User: Methionine stands out on one patch of a toxin from Mycobacteriaceae, recurring in both its strands and its loops. I want to compare mutants of a 65-residue minibinder against this toxin.

The target is: MSELHSSIDLPYSIDKLWSVLPDLNKYDEWMTIHTGFKGDVPAIEDIKVGTKFSEIVTLMGMANTVEWTVQEFTPADEVLSAKRGAFKLGGTGMAGVEAVIKSSVEEIDADNTRVNVDSSFTGQMLTGAIGTAIDKAVQEELENSVARLKELLAKELG

The starting binder is: FNLNPKQLYERILIAFLFLKIVLKDPAAIAETKAFFSIDEIRYLIRKEKDPKVKARLKKLLKIMQ

How should I read the comparisons?

Advisor: All the structures and binding outcomes here come from computation, and none is a measurement. Each mutant is compared with the working design, the best-ranked binder up to that point. At first that is the starting binder, which has no reliable placement on the toxin. Mutations always refer to the binder.

User: What happens with F18W, I21M and D25L together?

Advisor: This mutant underperforms in silico. It enlarges a ring and swaps a branched side chain for a flexible one in helix 1, and removes a charge from the following loop. Neither version docks convincingly, so contacts cannot explain the drop.

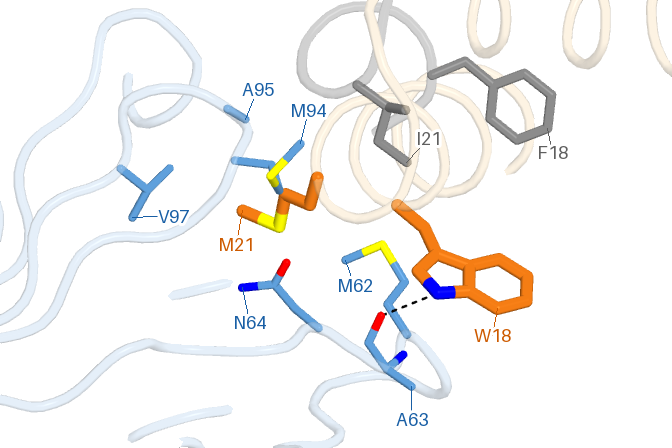
I21M and F18W near target M62, N64 and M94, with the old binder laid onto the new pose, old side chains in gray, new ones in orange and target residues in blue. The close-ups each come from a single predicted structure, whose polar contacts are dashed; the description keeps to bonds found in a majority of the models.

User: And I14T with D25N?

Advisor: Predicted binding is about the same. Position 14 in helix 1 becomes smaller and more polar, and the loop aspartate becomes a neutral amide, but the placement stays uncertain. Neither mutation is kept.

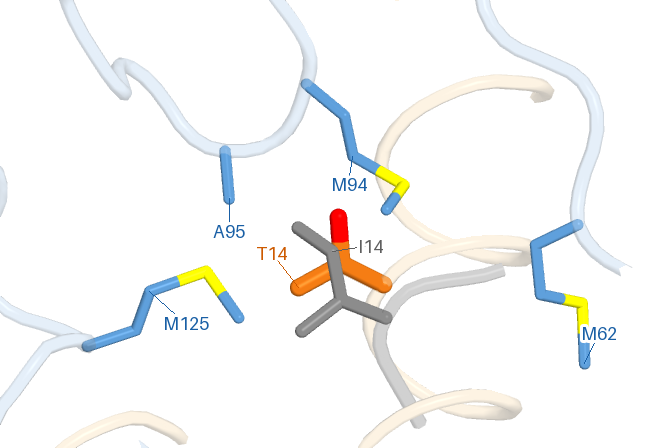
I14T beside target M62, M94, A95 and M125.

User: How about L13Y, E31N and T32W?

Advisor: The trio ranks worse. It adds an aromatic ring to each of the first two helices and removes a charge from helix 2. Without a dependable pose, no single mutation can be blamed.

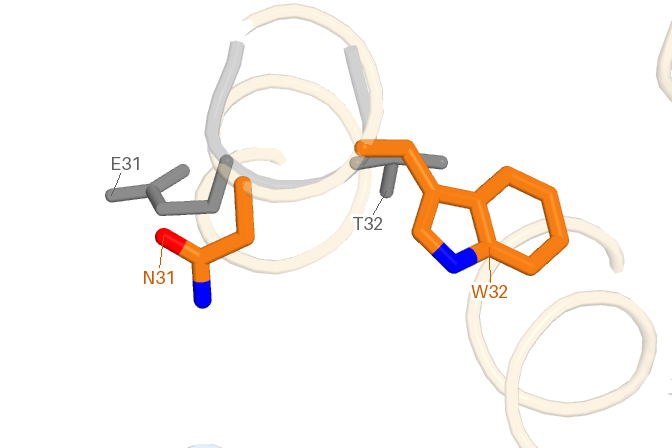
E31N and T32W, with the old binder laid onto the new pose and no target residue close enough to draw.

User: What do L13F, L17Q and E31R do?

Advisor: Together they are predicted to weaken binding. Two leucines in helix 1 give way to a ring and an amide, while the charge at position 31 reverses. How this mutant meets the toxin is unresolved.

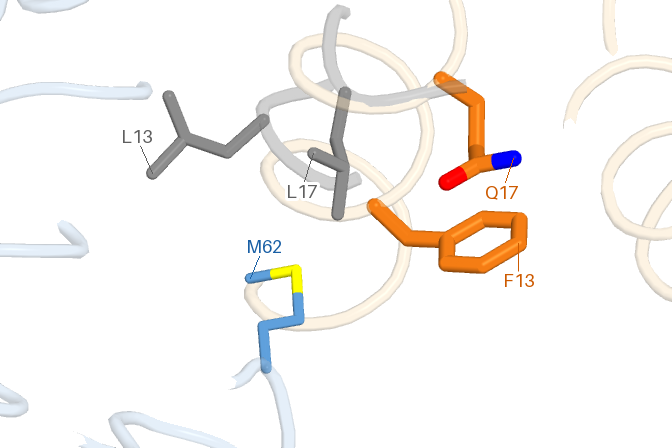
L17Q and L13F near target M62, with the old binder superposed on the new pose.

User: What about A27I alone?

Advisor: It is expected to hurt. A small side chain in helix 2 becomes bulky and branched, but there are no trustworthy contacts to show why that matters.

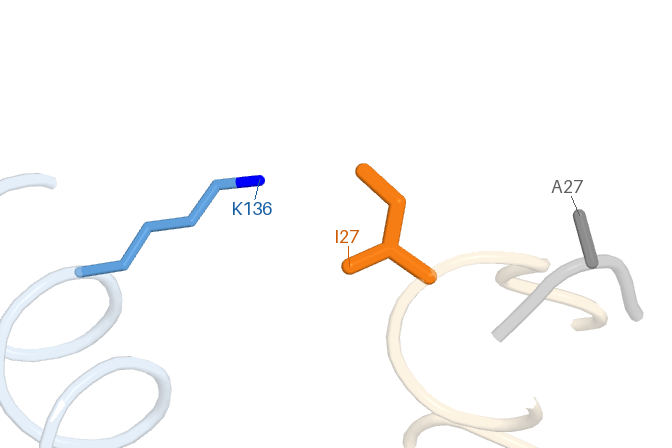
A27I near target K136, with the old binder laid onto the new pose.

User: And I14V?

Advisor: The ranking hardly moves. This mutant does take a defined pose, with its shorter valine resting against target M125. That hydrophobic contact brings no clear advantage, so the start remains the working design.

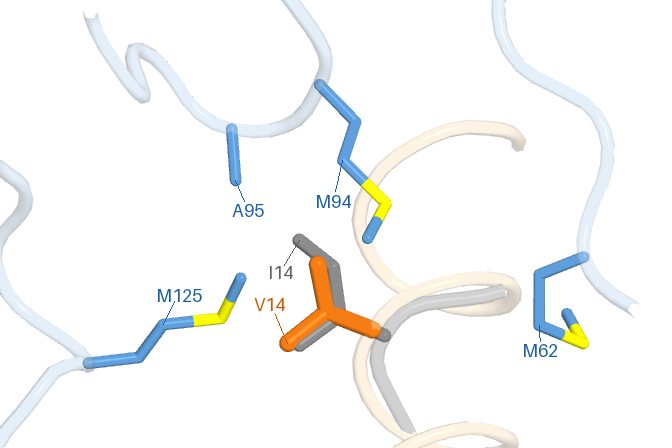
I14V with target M62, M94, A95 and M125.

User: How does K20M fare?

Advisor: Predicted binding is weaker. Methionine keeps a long side chain at this helix 1 position but lacks lysine's charged, hydrogen-bonding tip. The docking is too uncertain to tie that loss to a partner.

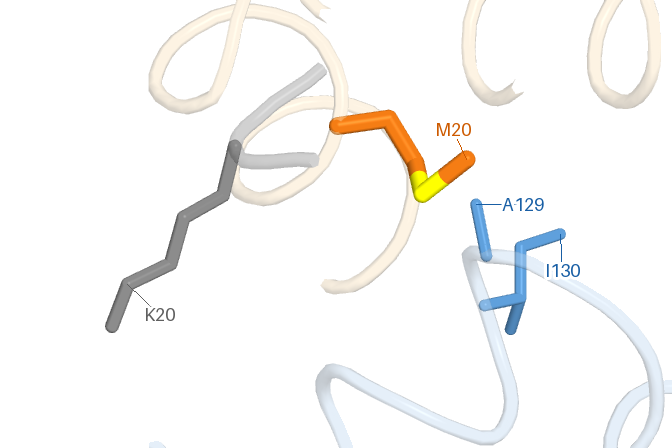
K20M near target A129 and I130, with the old binder superposed on the new pose.

User: What does L17K do?

Advisor: It ranks worse. A charge replaces a hydrophobic side chain in helix 1, which could be costly if the position needs to be buried, though no reliable pose confirms this.

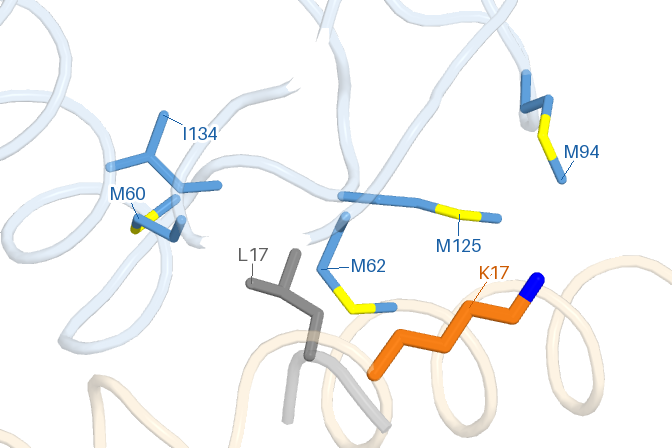
L17K among target M60, M62, M94, M125 and I134.

User: And K20W with I21L?

Advisor: The pair underperforms in silico. A large ring replaces the lysine, and its neighbor in helix 1 branches at a different point. The binder still has no settled position, leaving the cause open.

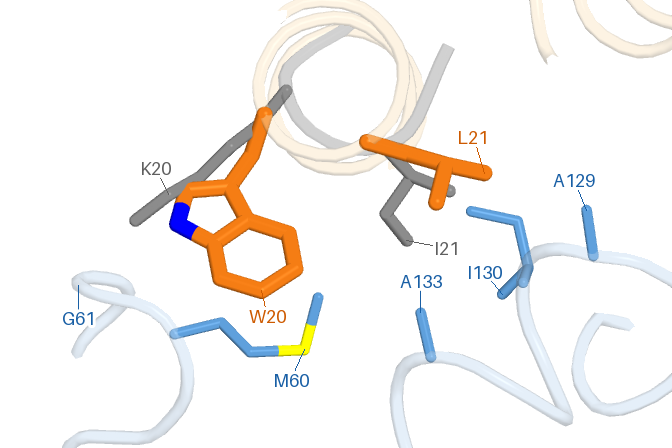
I21L and K20W near target M60, G61, A129, I130 and A133.

User: What about E31W?

Advisor: It is predicted to weaken binding. Helix 2 trades a flexible acid for a bulky aromatic group, with no credible interface before or after to explain the result.

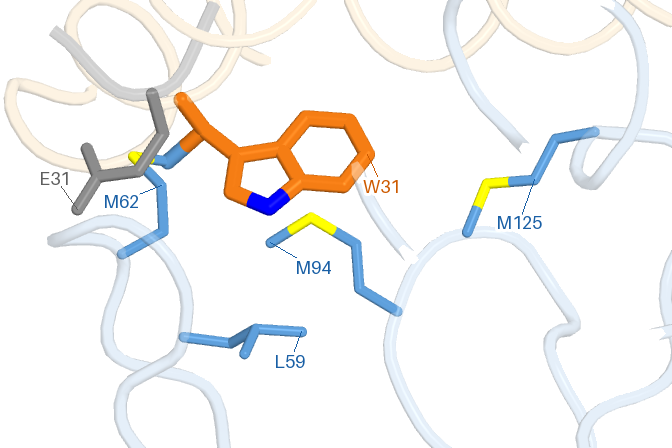
E31W near target L59, M62, M94 and M125, with the old binder laid onto the new pose.

User: What happens with L13W, I14T and F35Y?

Advisor: This mutant outperforms the start by a wide margin in silico and becomes the working design. An uncertain placement gives way to a defined one. In helix 1, W13 lies against target M62, N64 and M94 and hydrogen-bonds to the backbone of target A63, while T14 only grazes target A95 and M125. In helix 2, Y35 rests on target M125.

Tryptophan plausibly suits these strands because flexible methionines can mold around its broad ring while its NH donates a hydrogen bond. Still, the three mutations arrive together, so the gain belongs to the set.

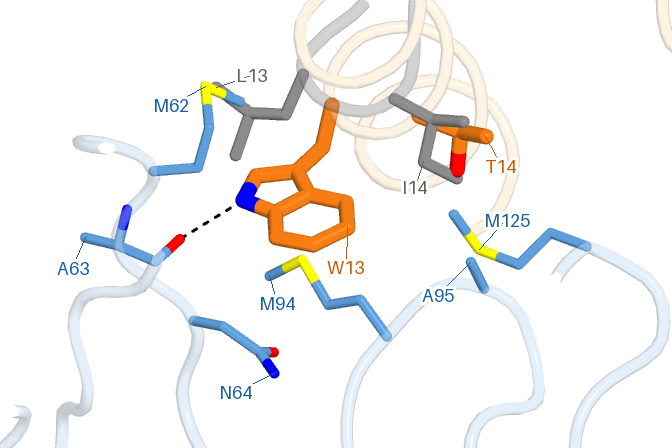
L13W and I14T with target M62, A63, N64, M94, A95 and M125.

User: From there, what do F16M and A27W do?

Advisor: Predicted binding is far weaker. In the working design, F16 in helix 1 leans on target M62, and A27 in helix 2 just brushes target A129. The mutant no longer docks reliably. Tryptophan may be too large for position 27, where isoleucine also ranks worse, but its effect cannot be separated from that of F16M.

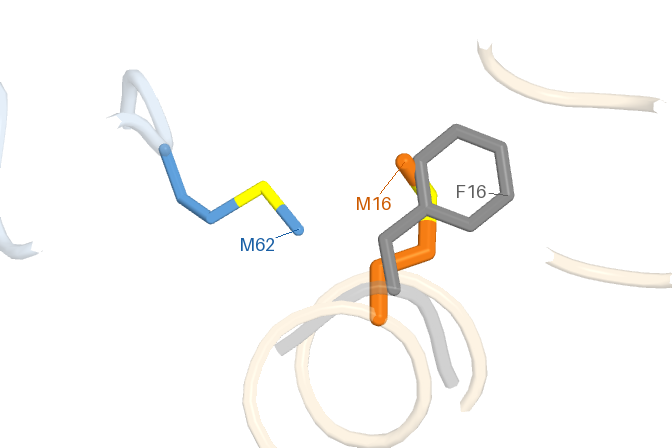
F16M beside target M62.

User: How about L17R with F18W?

Advisor: They rank far worse. Beforehand, binder L17 and F18 both contact target M125, and F18 also reaches target I130. Afterward there is no dependable pose. A charge and a larger ring may each fit this hydrophobic surface poorly, in line with the earlier mutants at these positions.

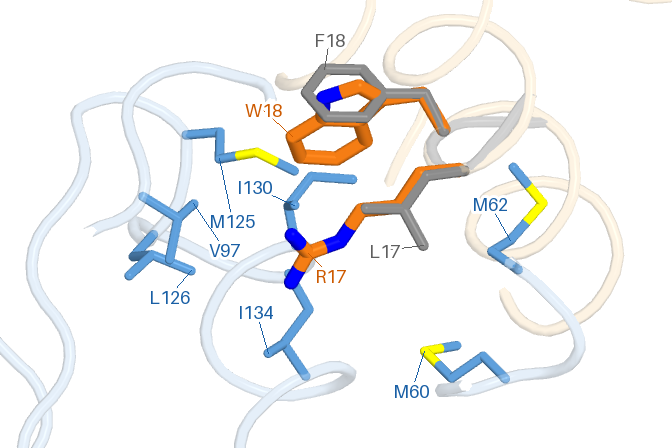
L17R and F18W near target M60, M62, M125 and I130, with the mutant laid onto the earlier design's pose.

User: What does E31D do?

Advisor: It is predicted to strengthen binding, and it joins the working design. Binder E31 lies against target G128, A129 and I130 and hydrogen-bonds to the backbone of A129. The shorter D31 keeps that bond and the G128 contact but gives up the other packing. Elsewhere, binder L17 gains contact with target M62, and binder K20 gains a hydrogen bond to the backbone of target M60.

Here a target loop runs into a helix, where exposed backbone NH groups often welcome a carboxylate. A shorter reach may let helix 1 settle more favorably.

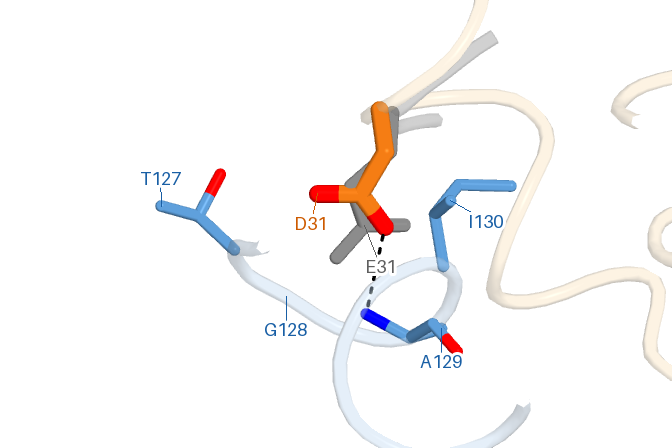
E31D beside target T127, G128, A129 and I130.

User: And Y35I?

Advisor: It is expected to hurt a great deal. Binder Y35 covers target Q124 and M125, whereas I35 only skims Q124. Binder D31 picks up target I130, which does not compensate. Isoleucine probably lacks the reach and flat face needed to lie along this loop.

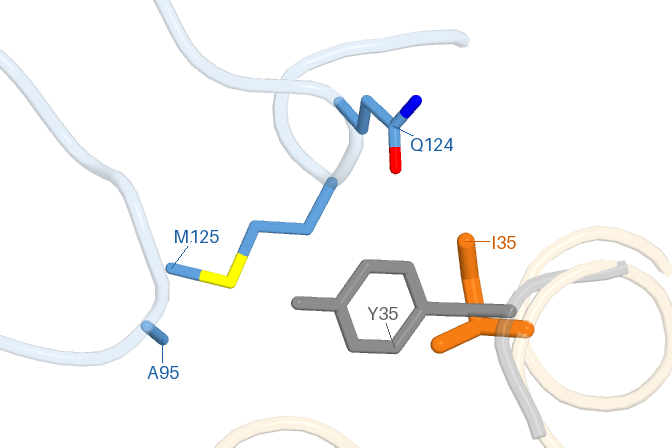
Y35I near target A95, Q124 and M125.

User: What about Y9K with F16Q?

Advisor: The pair ranks better, and both helix 1 mutations are carried forward. Y9 contacts target M94, while K9 has no lasting partner on the toxin. Q16 stays against target M62, as F16 does. The contacts do not explain the gain or show which mutation supplies it, though the two rings are evidently dispensable in this combination.

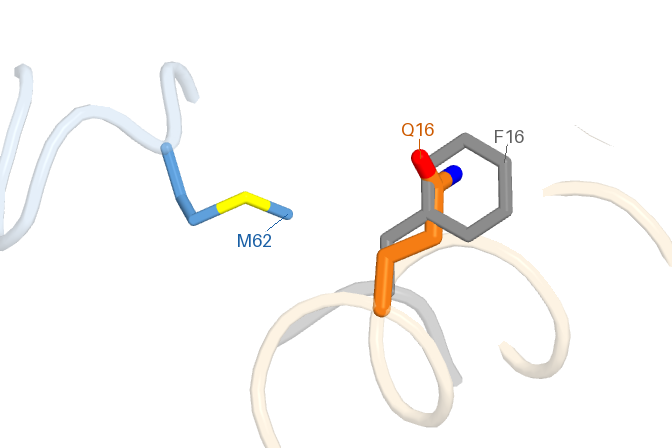
F16Q beside target M62.

User: How does F18E fare?

Advisor: It underperforms badly in silico. E18 still touches target I130 but loses the phenylalanine's contact with target M125, and binder A28 comes away from I130. Binder E10 and W13 gain contact with target A95 without rescuing the mutant. The likely cost is putting a carboxylate against nonpolar side chains that a ring otherwise shields from water.

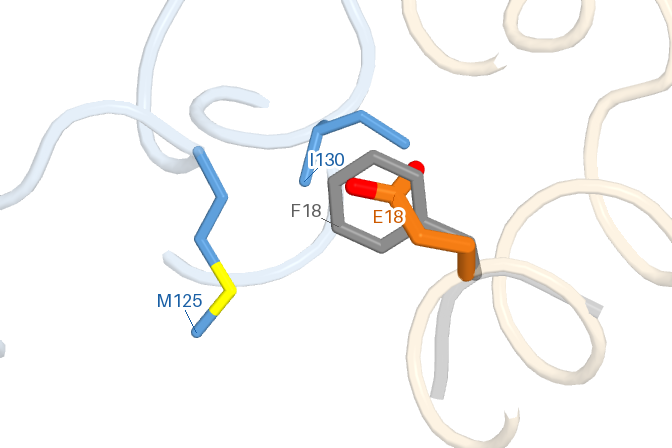
F18E with target M125 and I130.

User: And R56K?

Advisor: Predicted binding is essentially unchanged, and the working design keeps arginine. Both side chains are positive, and neither makes a persistent target contact from this position in helix 4.

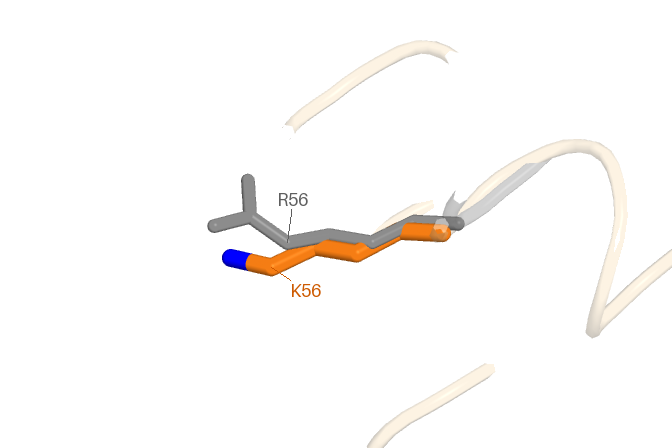
R56K, with no target residue close enough to draw.

User: What do K20A and D31E do?

Advisor: This mutant ranks worse. Binder K20 hydrogen-bonds to the backbone of target M60 and lies along target M62, whereas A20 merely brushes M60. E31 keeps the aspartate's contacts and adds target I130. Binder W13 gains target A95 and M125, but binder A28 loses target I130 and binder Y35 loses target Q124.

Both mutations may contribute, since one removes a hydrogen bond and the other reverses a favorable change. Gaining contacts in one place need not improve the whole interface.

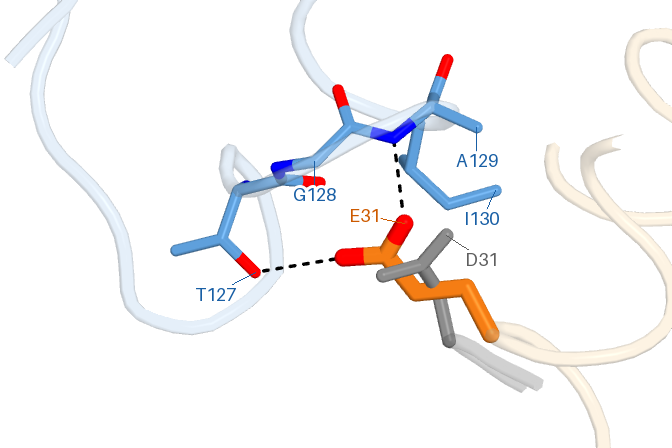
D31E beside target T127, G128, A129 and I130.

User: Which design ranks best overall?

Advisor: The one carrying Y9K, L13W, I14T, F16Q, E31D and F35Y. Its predicted binding is far stronger than the start's, and its interface is modelled with confidence.

Its sequence is: FNLNPKQLKERIWTAQLFLKIVLKDPAAIADTKAYFSIDEIRYLIRKEKDPKVKARLKKLLKIMQ

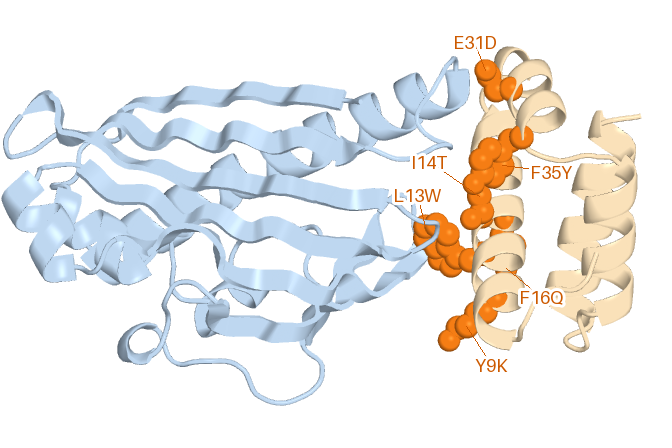
The whole final complex, with the target in pale blue, the binder in pale orange and side chains that differ from the start as orange spheres.

User: So what does this target want from a binder?

Advisor: The predictions favor hydrophobic cover for its methionines, supported by hydrogen bonds to its backbone. On binder helix 1, that means a tryptophan at position 13 spanning target M62 through N64 and M94, with a bond to A63. Nonpolar L17, F18 and I21 between them cover target M60, M62, M125, I130 and A133. Binder K20 supplies a long donor that reaches the backbone of target M60. Polar side chains can contribute packing too, as binder E10 does on target M94 and binder Q16 on target M62.

On helix 2, the favored design has a small A28 against target I130, a short acid at position 31 bonding to the backbone of target A129, and an aromatic Y35 over target Q124 and M125.

The predictions argue against charge at binder positions 17 and 18, extra bulk at 27, and isoleucine in place of the ring at 35. They also disfavor replacing K20 or enlarging F18 to tryptophan, although that evidence comes from combined mutations or uncertain poses.